# Helping a Two-Helix Minibinder Grip an EF1B Exchange Domain

The target is the guanine nucleotide exchange domain-containing protein of the translation elongation factor EF1B beta/delta subunit, from Bilateria; the sequence used may be only one domain of it. Proteins of this family help reload elongation factor 1A with GTP during protein synthesis.

Target sequence: RATLMTRLPSAKSRYVLPATPPATPNDASDEEDIDLFGSDDEAESAEVARIKEKRLAEYAAKKSKKPALIAKSSILLDVKPWDDETDMSKLEECVRSVSMDGLLWGQSKLVPVGYGIKKLQIGCVVEDDKVGTDMLEEAITAFEEYVQSVDVAAFNKI

The binder is a 64-residue minibinder whose two long helices supply nearly all the contacts.

Starting binder sequence: SRRAAMRWYEDILRTLVMRYYRKMGMLKRAAKNGDMRAYYRLADEMDRIAARHDRTMRKLEALQ

Folding the sequences together gives this model.
């Protein structure tokens, strides 16, 4: 809580000592990133595994009867700016400049959050084998001047 | 609403503090390993986070 309102120190003024080996840098901050929540769902039960196998078999049967089916998904993204002064027109331009094989951008709108802050809500269609949400998130968040973060608001297989 | 905007900025500040300290750990490891290219890159990234944190903090203060 207190750290939210406390200015972060400049790294240059605190750690500009490259010629001197840090005699005792606080190694307590050398901890590796601990997985704070089990993003790997290893608790998949035998019942869930059977359901997945059954669904995969049903899906495979349908694909074998429909040649040229391409698995696609509809994705709705919330692209969040830093503040009310962020140029949302330029932000959208940056997002739409992201191009990769299997990605098709759709309609978008600005959704007000309040006090001049708006987020960009934009849809796209992706080919499941070619484009993943992490690829989109990484490419969009690379526009650090405009984009604070990206959330997947909706994800539907077609 | 005013509360929604305050929460928006508070969430951003929380994220910036987390990213800042994660990069500080990486910077200390780079220093320990003598990787000065990573050291200066991480220091620049941390300074950008700190500047964004200051700017965001001022936006939140203006709403209070």
């Amino acid at each position: 809580r207190a750290t939210l309102m406390t200015r972060l120190p400049s790294a240059k003024s605190r750690y500009v000592l490259p010629a001197t080996p840090p005699a005792t840098p606080n190694d307590a901050s050398d901890e590796e990133d601990i997985d704070l929540f089990g993003s790997d769902d290893e608790a998949e039960s035998a019942e869930v595994a059977r359901i997945k196998e059954k669904r995969l078999a049903e899906y495979a049967a349908k694909k074998s009867k429909k040649p040229a089916l391409i698995a696609k998904s509809s994705i709705l993204l919330d692209v969040k700016p830093w503040d009310d002064e962020t140029d949302m027109s330029k932000l959208e331009e940056c997002v739409r400049s992201v191009s990769m094989d299997g990605l098709l951008w759709g309609q978008s709108k600005l959704v007000p959050v309040g006090y001049g802050i708006k987020k960009l809500q934009i849809g796209c269609v992706v080919e499941d084998d070619k484009v993943g949400t992490d690829m989109l998130e990484e490419a969009i968040t690379a526009f650090e001047e405009y984009v604070q973060s990206v959330d997947v608001a909706a994800f539907n297989k077609i | 609403s005013r509360r929604a905007a305050m929460r928006w900025y508070e969430d951003i500040l929380r994220t910036l503090v987390m990213r800042y300290y994660r990069k500080m750990g990486m910077l200390k490891r780079a220093a320990k390993n003598g990787d000065m290219r990573a050291y200066y890159r991480l220091a620049d990234e941390m300074d950008r986070i700190a500047a964004r944190h200051d700017r965001t903090m001022r936006k939140l203060e203006a709403l209070q």

The site has two halves. One is a stretch near the target's N-terminus: a loop running from L4 to S10, a short helix with A11, K12 and R14, then Y15 and P18. It offers greasy side chains, exposed backbone and some positive charge. The other half is built from strands and loops, with K80, P81, V113, I117, K119 and Q148 around the aromatic W82. Acidic residues flank it: D83, D84 and E85 on one side, E144 and E145 on the other.

Binder helix 1 lays W8, Y9 and I12 against the strand half and reaches the N-terminal loop with L13 and Y20. Helix 2 covers the N-terminal half with M46, D47, A50 and H53, while R52 meets W82 and K59 pairs with D84 and E85.

All structures and effects here come from computation, with interfaces scored on models and nothing tested at the bench. Each mutant is compared with the parent sequence, meaning the best design so far.

## 1. Y9->F and M36->K

Y9->F with M36->K is computed to be highly unfavorable, so the parent sequence stays as it is. In the parent, binder Y9 packs on target D83 and I117, and binder M36 packs on target P18. The double mutant gives no dependable model of the complex, so its new contacts cannot be read. One possible reason is that lysine puts a charge where M36 had a greasy contact with proline, but the two mutations are not separated here.

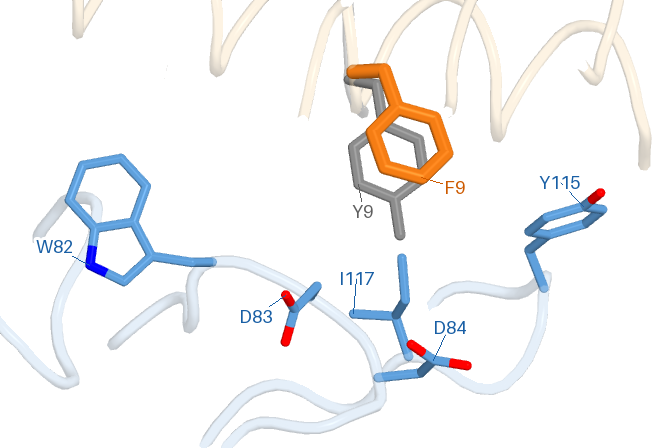
Close-up of Y9->F, with the old side chain in gray, the new one in orange and target residues, including D83 and I117, in blue. These views use one predicted model apiece and draw its polar contacts as dashes; some don't hold up in repeat predictions, and the text doesn't count them.

## 2. L27->T and H53->Y

Together, L27->T and H53->Y are computed to be favorable, and the mutant becomes the parent sequence. Position 27, in helix 1, has no steady target contact before or after. In helix 2, H53 hydrogen-bonds to the backbone of target L4 and packs on L8. Y53 bonds instead to the backbone of M5 and packs on M5, R7 and L8. The larger aromatic ring plausibly covers more of this loop. However, the whole pose shifts, costing R14, D47 and A50 some contacts, and the gain belongs to the pair.

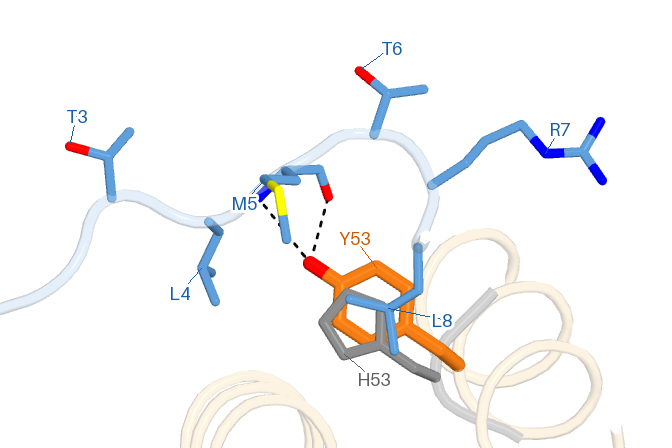
Close-up of H53->Y beside target residues L4, M5, R7 and L8.

## 3. W8->F

W8->F is expected to help, and F8 enters the parent sequence. W8 sits in helix 1 against the strand half, packing on target K80, P81, V113 and I117. F8 keeps all four neighbors and adds W82. The smaller ring may simply settle better in this particular pose, though the contact change is modest.

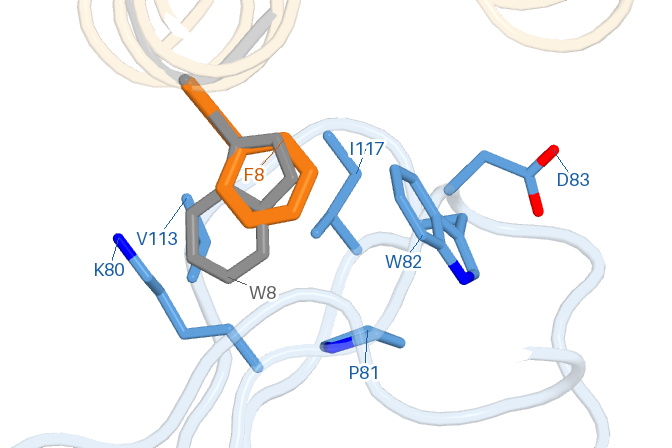
Close-up of W8->F, the old binder laid onto the new pose, beside target residues K80, P81, W82, V113 and I117.

## 4. Y9->H

The mutation Y9->H, on its own this time, is computed to be very unfavorable; the parent sequence keeps Y9. The tyrosine packs on target D83 and I117, touching an acidic and a greasy residue at once. With histidine the model no longer settles on a trustworthy complex. Histidine's smaller, more polar ring is probably a poorer partner for I117.

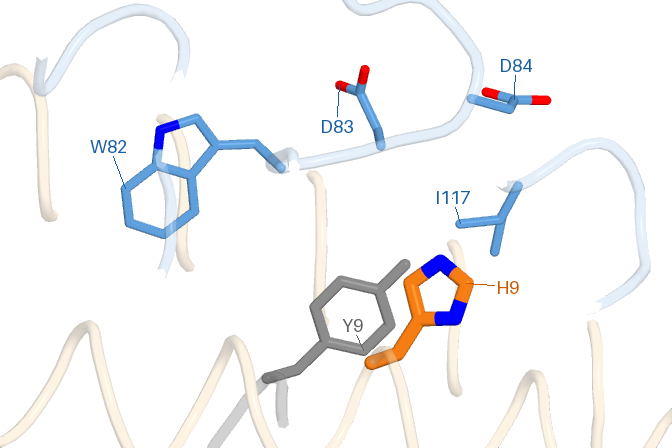
Close-up of Y9->H beside target residues W82, D83, D84 and I117.

## 5. F8->W and Y20->F

Combining F8->W with Y20->F is expected to hurt, and the parent sequence is unchanged. W8 packs on target K80, P81, V113 and I117 but gives up F8's contact with W82. Further along helix 1, Y20 packs on L8 and P9 and hydrogen-bonds to the backbone of P9; F20 keeps the packing but, lacking a hydroxyl, loses that bond. Either loss could contribute, and this mutant cannot say which matters.

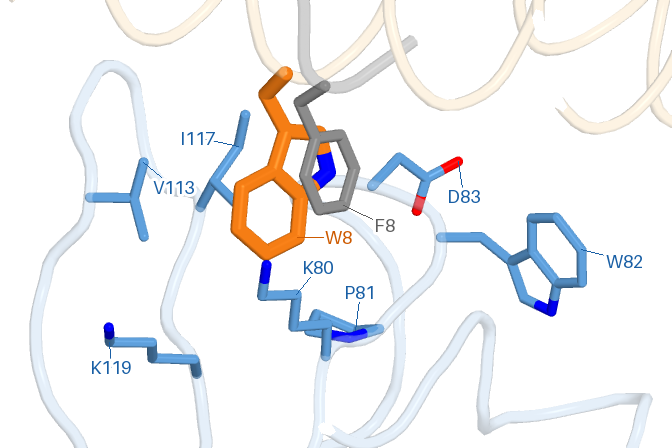
Close-up of F8->W beside target residues K80, P81, W82, V113 and I117.

## 6. A4->M and Y20->F

A4->M plus Y20->F is computed to be neutral, so neither mutation is carried forward. At position 4 in helix 1, alanine and methionine both make only slight contact with target V113. F20 again packs on L8 and P9 without the bond to the backbone of P9. That bond may therefore be worth little, unless M4 quietly offsets its loss.

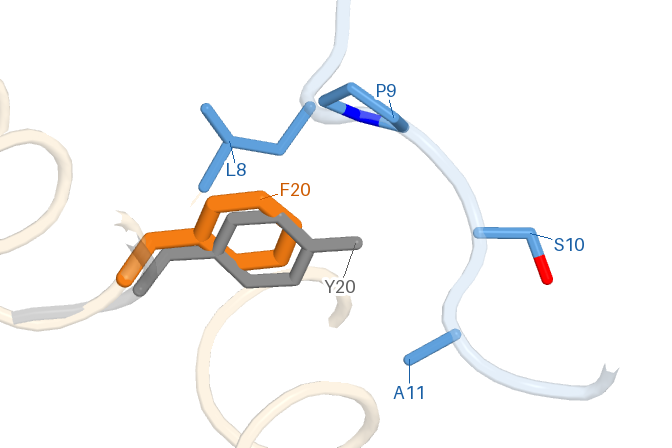
Close-up of Y20->F beside target residues L8, P9, S10 and A11.

## 7. I12->S

I12->S is computed to be favorable, and S12 joins the parent sequence. I12 lies in helix 1 and packs on target W82 and Q148. S12 still touches both, and its side chain also hydrogen-bonds to the backbone of W82 and to Q148. Nearby, the backbone of F8 now bonds to Q148, while T15 and R19 pack on W82. A small polar side chain likely suits this spot because it can satisfy polar groups that isoleucine cannot.

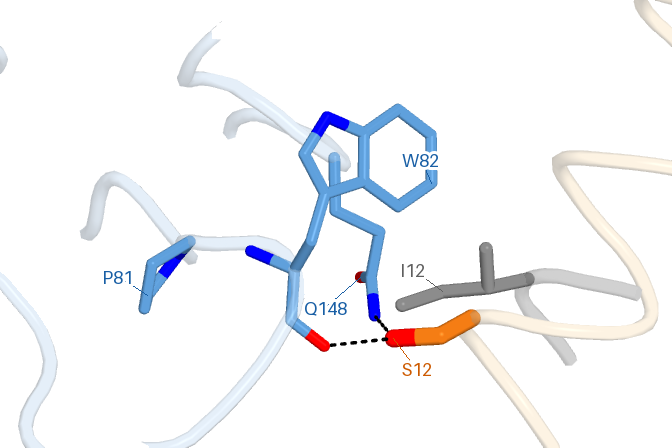
Close-up of I12->S beside target residues P81, W82 and Q148.

## 8. Y53->H

Reversing an earlier change, Y53->H is computed to make no real difference, and the parent sequence keeps Y53. Tyrosine bonds to the backbone of target M5 and packs on M5, R7 and L8. Histidine drops that packing and bonds to the backbone of L4 instead. Since each ring finds a backbone partner in the loop, the two may be roughly interchangeable here. This also leaves open how much Y53 contributed to the earlier gain.

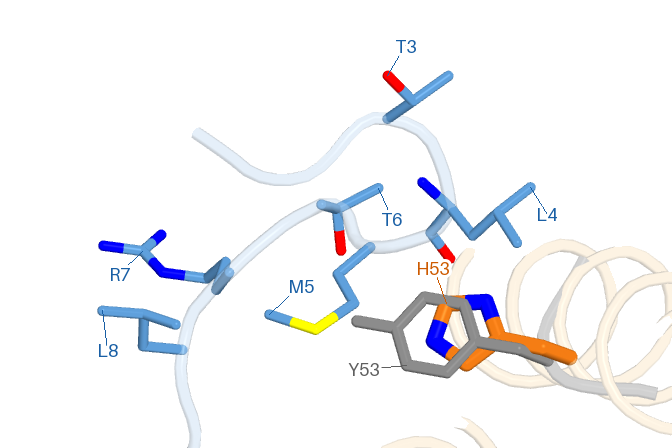
Close-up of Y53->H beside target residues L4, M5, R7 and L8.

## 9. M57->W

M57->W is expected neither to help nor to hurt, so M57 remains. This helix 2 residue only grazes target L4, M5 and T6, whereas W57 packs firmly on all three. The added contact brings no predicted gain, and the contacts themselves do not explain why.

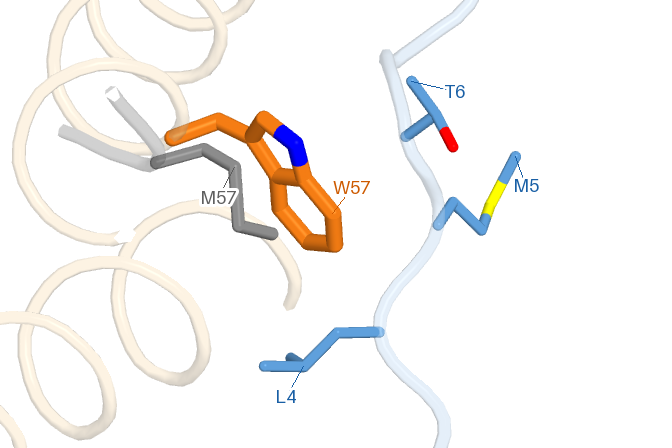
Close-up of M57->W beside target residues L4, M5 and T6.

## 10. F8->W and T27->L

F8->W and T27->L together are computed to be favorable, and both enter the parent sequence. F8 packs on target K80, P81, W82 and I117, with its backbone bonded to Q148. W8 keeps that backbone bond, trades W82 for V113 and K119, and adds a side-chain hydrogen bond to the backbone of P81. Position 27 still has no steady target contact, and S12 no longer packs on Q148. Tryptophan's larger ring and its ability to hydrogen-bond offer a plausible reason, though the gain belongs to the pair. The background matters too, since S12 was absent when phenylalanine looked better.

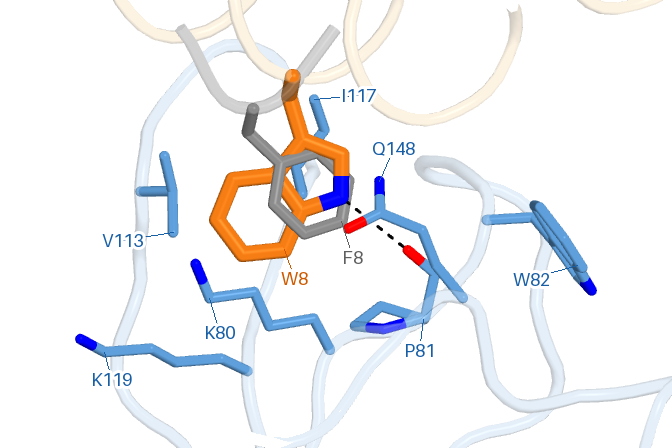
Close-up of F8->W beside target residues K80, P81, V113, I117, K119 and Q148.

## 11. M24->F

M24->F is computed to be neutral, and the parent sequence stands. M24, in helix 1, packs on target R14, and F24 does the same. One greasy side chain replaces another against the same neighbor, which fits the lack of change.

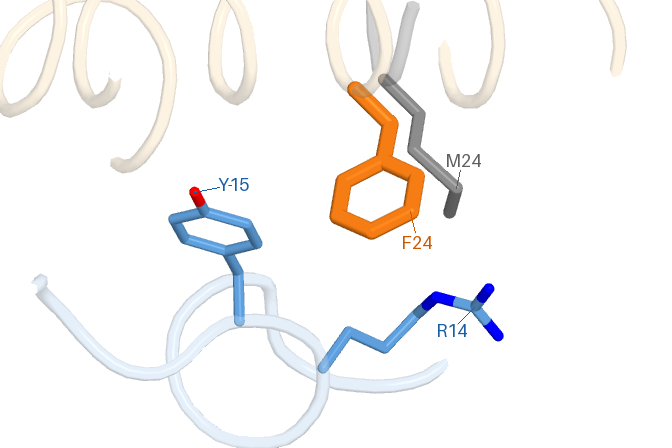
Close-up of M24->F beside target residues R14 and Y15.

## 12. R52->W

R52->W is expected to hurt badly, so R52 stays. In helix 2, this arginine packs on target W82 and hydrogen-bonds to the backbone of E145. W52 still packs on W82 and also on E145, but the hydrogen bond is gone. Binder E45 also moves away from its like-charged neighbor E144, which does not rescue the mutant. Losing a positive charge beside E144 and E145 is a likely part of the cost.

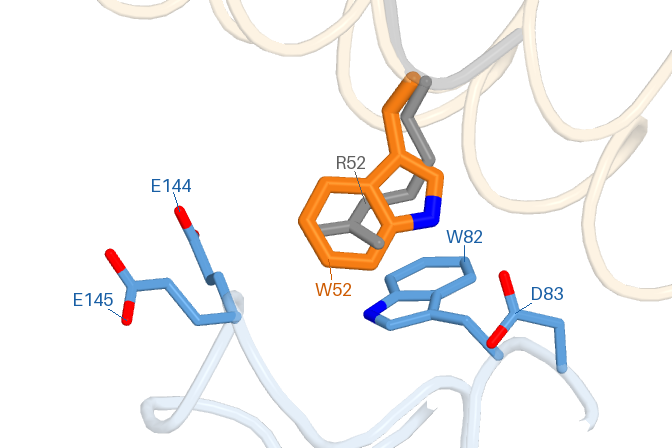
Close-up of R52->W beside target residues W82, E144 and E145.

## 13. K32->R

K32->R is computed to have no clear effect, and the parent sequence is kept. K32, in helix 1, makes only slight contact with target P22 and N26, and R32 makes none that is steady. Elsewhere, binder Y21 gains packing on M5. With the positive charge kept and so little contact at stake, a flat result is unsurprising.

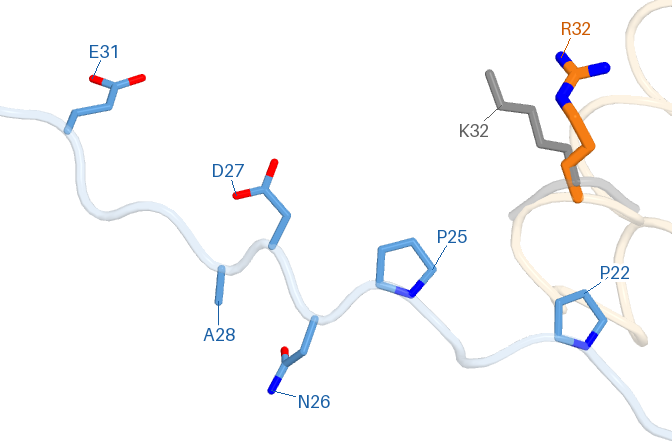
Close-up of K32->R beside target residues P22 and N26.

## 14. Y9->H and S12->V

The pair Y9->H and S12->V is computed to be severely unfavorable, and neither is adopted. Y9 packs on target D83 and I117 and now also hydrogen-bonds to D84; H9 has no steady contact. S12 bonds to the backbone of W82 and to Q148, whereas V12 only packs on those residues. T15 picks up a bond to Q148, but S1 and R2 lose their contacts with V113 and Y115. The loss of Y9 probably weighs heavily, since Y9->H alone did badly earlier; the share due to V12 is unknown.

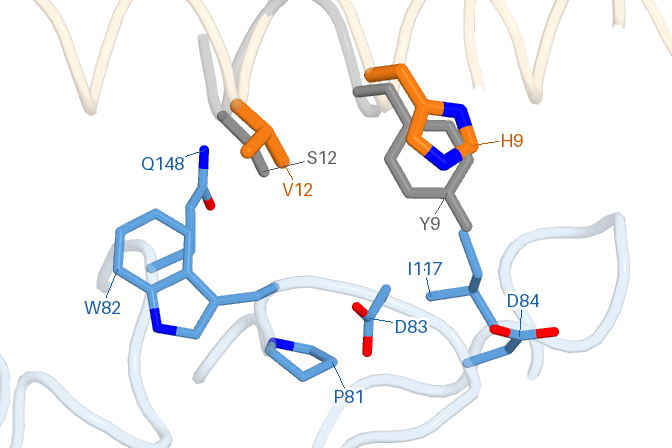
Close-up of Y9->H and S12->V beside target residues W82, D83, D84, I117 and Q148.

## 15. K28->E and M57->F

K28->E with M57->F is expected to change little, so the parent sequence holds. Position 28, in helix 1, has no steady target contact with either residue, even though the charge flips. M57 brushes target M5 and T6; F57 packs on T6, and Y53 now does too. Position 28 probably sits too far from the target for its charge to count for much.

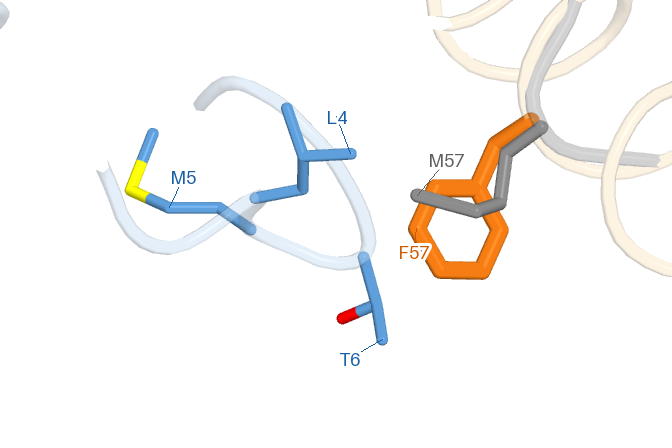
Close-up of M57->F beside target residues L4, M5 and T6.

## 16. R52->F

R52->F is computed to be strongly unfavorable, and R52 is retained. F52 packs on target E145 but loses both the contact with W82 and the hydrogen bond to the backbone of E145. New salt bridges form elsewhere, from D44 to K12 and from R55 to D83 and E85, yet they do not compensate. As with tryptophan, an aromatic ring cannot replace arginine's charge and hydrogen bonding here.

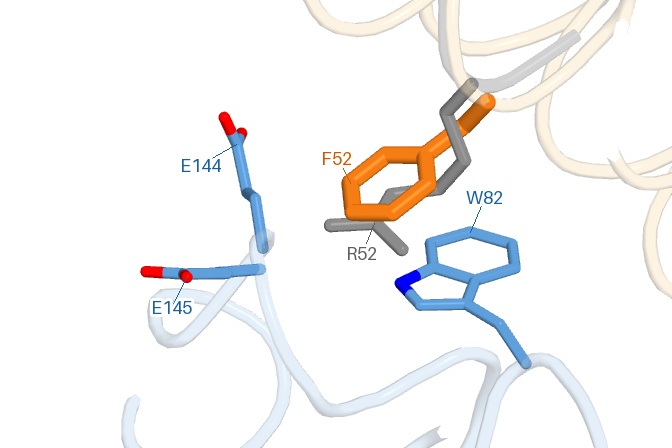
Close-up of R52->F beside target residues W82, E144 and E145.

## The best design

The overall best is the parent sequence set by the F8->W and T27->L mutant. Because positions 8 and 27 have returned to their original residues, it differs from the starting binder only by H53->Y and I12->S. It is predicted to be far better than the start, with a confidently modelled interface.

Final binder sequence: SRRAAMRWYEDSLRTLVMRYYRKMGMLKRAAKNGDMRAYYRLADEMDRIAARYDRTMRKLEALQ

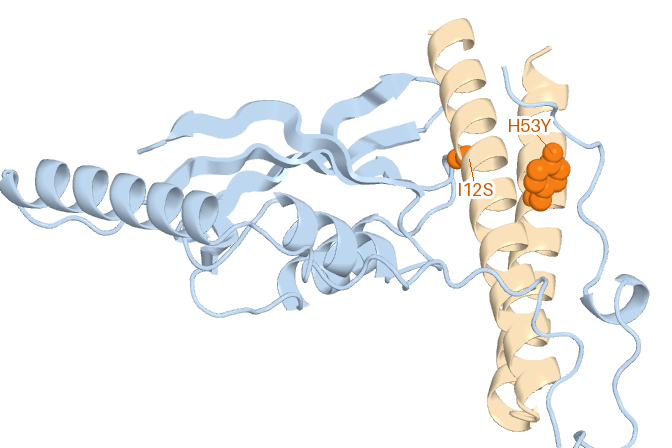
The whole final complex, with the target in pale blue, the binder in pale orange and the side chains that differ from the start as orange spheres.

## What this target wants from a binder

Around W82, the predictions favor a mixed surface rather than a purely greasy one. Position 9 wants tyrosine, which meets I117 and the acidic D83 and D84; histidine is to be avoided, and phenylalanine is doubtful, having been tried only alongside M36->K. Position 12 favors a small polar residue such as serine over isoleucine, while valine was seen only together with the harmful Y9->H. Position 52 needs arginine beside E144 and E145, and aromatic replacements are best avoided.

Position 8 wants a large aromatic residue against K80, P81 and I117. Tryptophan or phenylalanine can come out ahead depending on the rest of the sequence, with tryptophan favored once S12 is present, though that result came with T27->L.

On the N-terminal loop, position 53 should reach the backbone of L4 or M5, which tyrosine and histidine both do. Position 20 seems to need an aromatic ring on L8 and P9 more than it needs a hydroxyl, but both tests there were paired. Position 57 tolerates methionine, tryptophan or phenylalanine, a reminder that extra contact is not always extra predicted affinity. D47, bonding to S10 and the backbone of A11, and K59, pairing with D84 and E85, also look worth keeping, although neither was varied.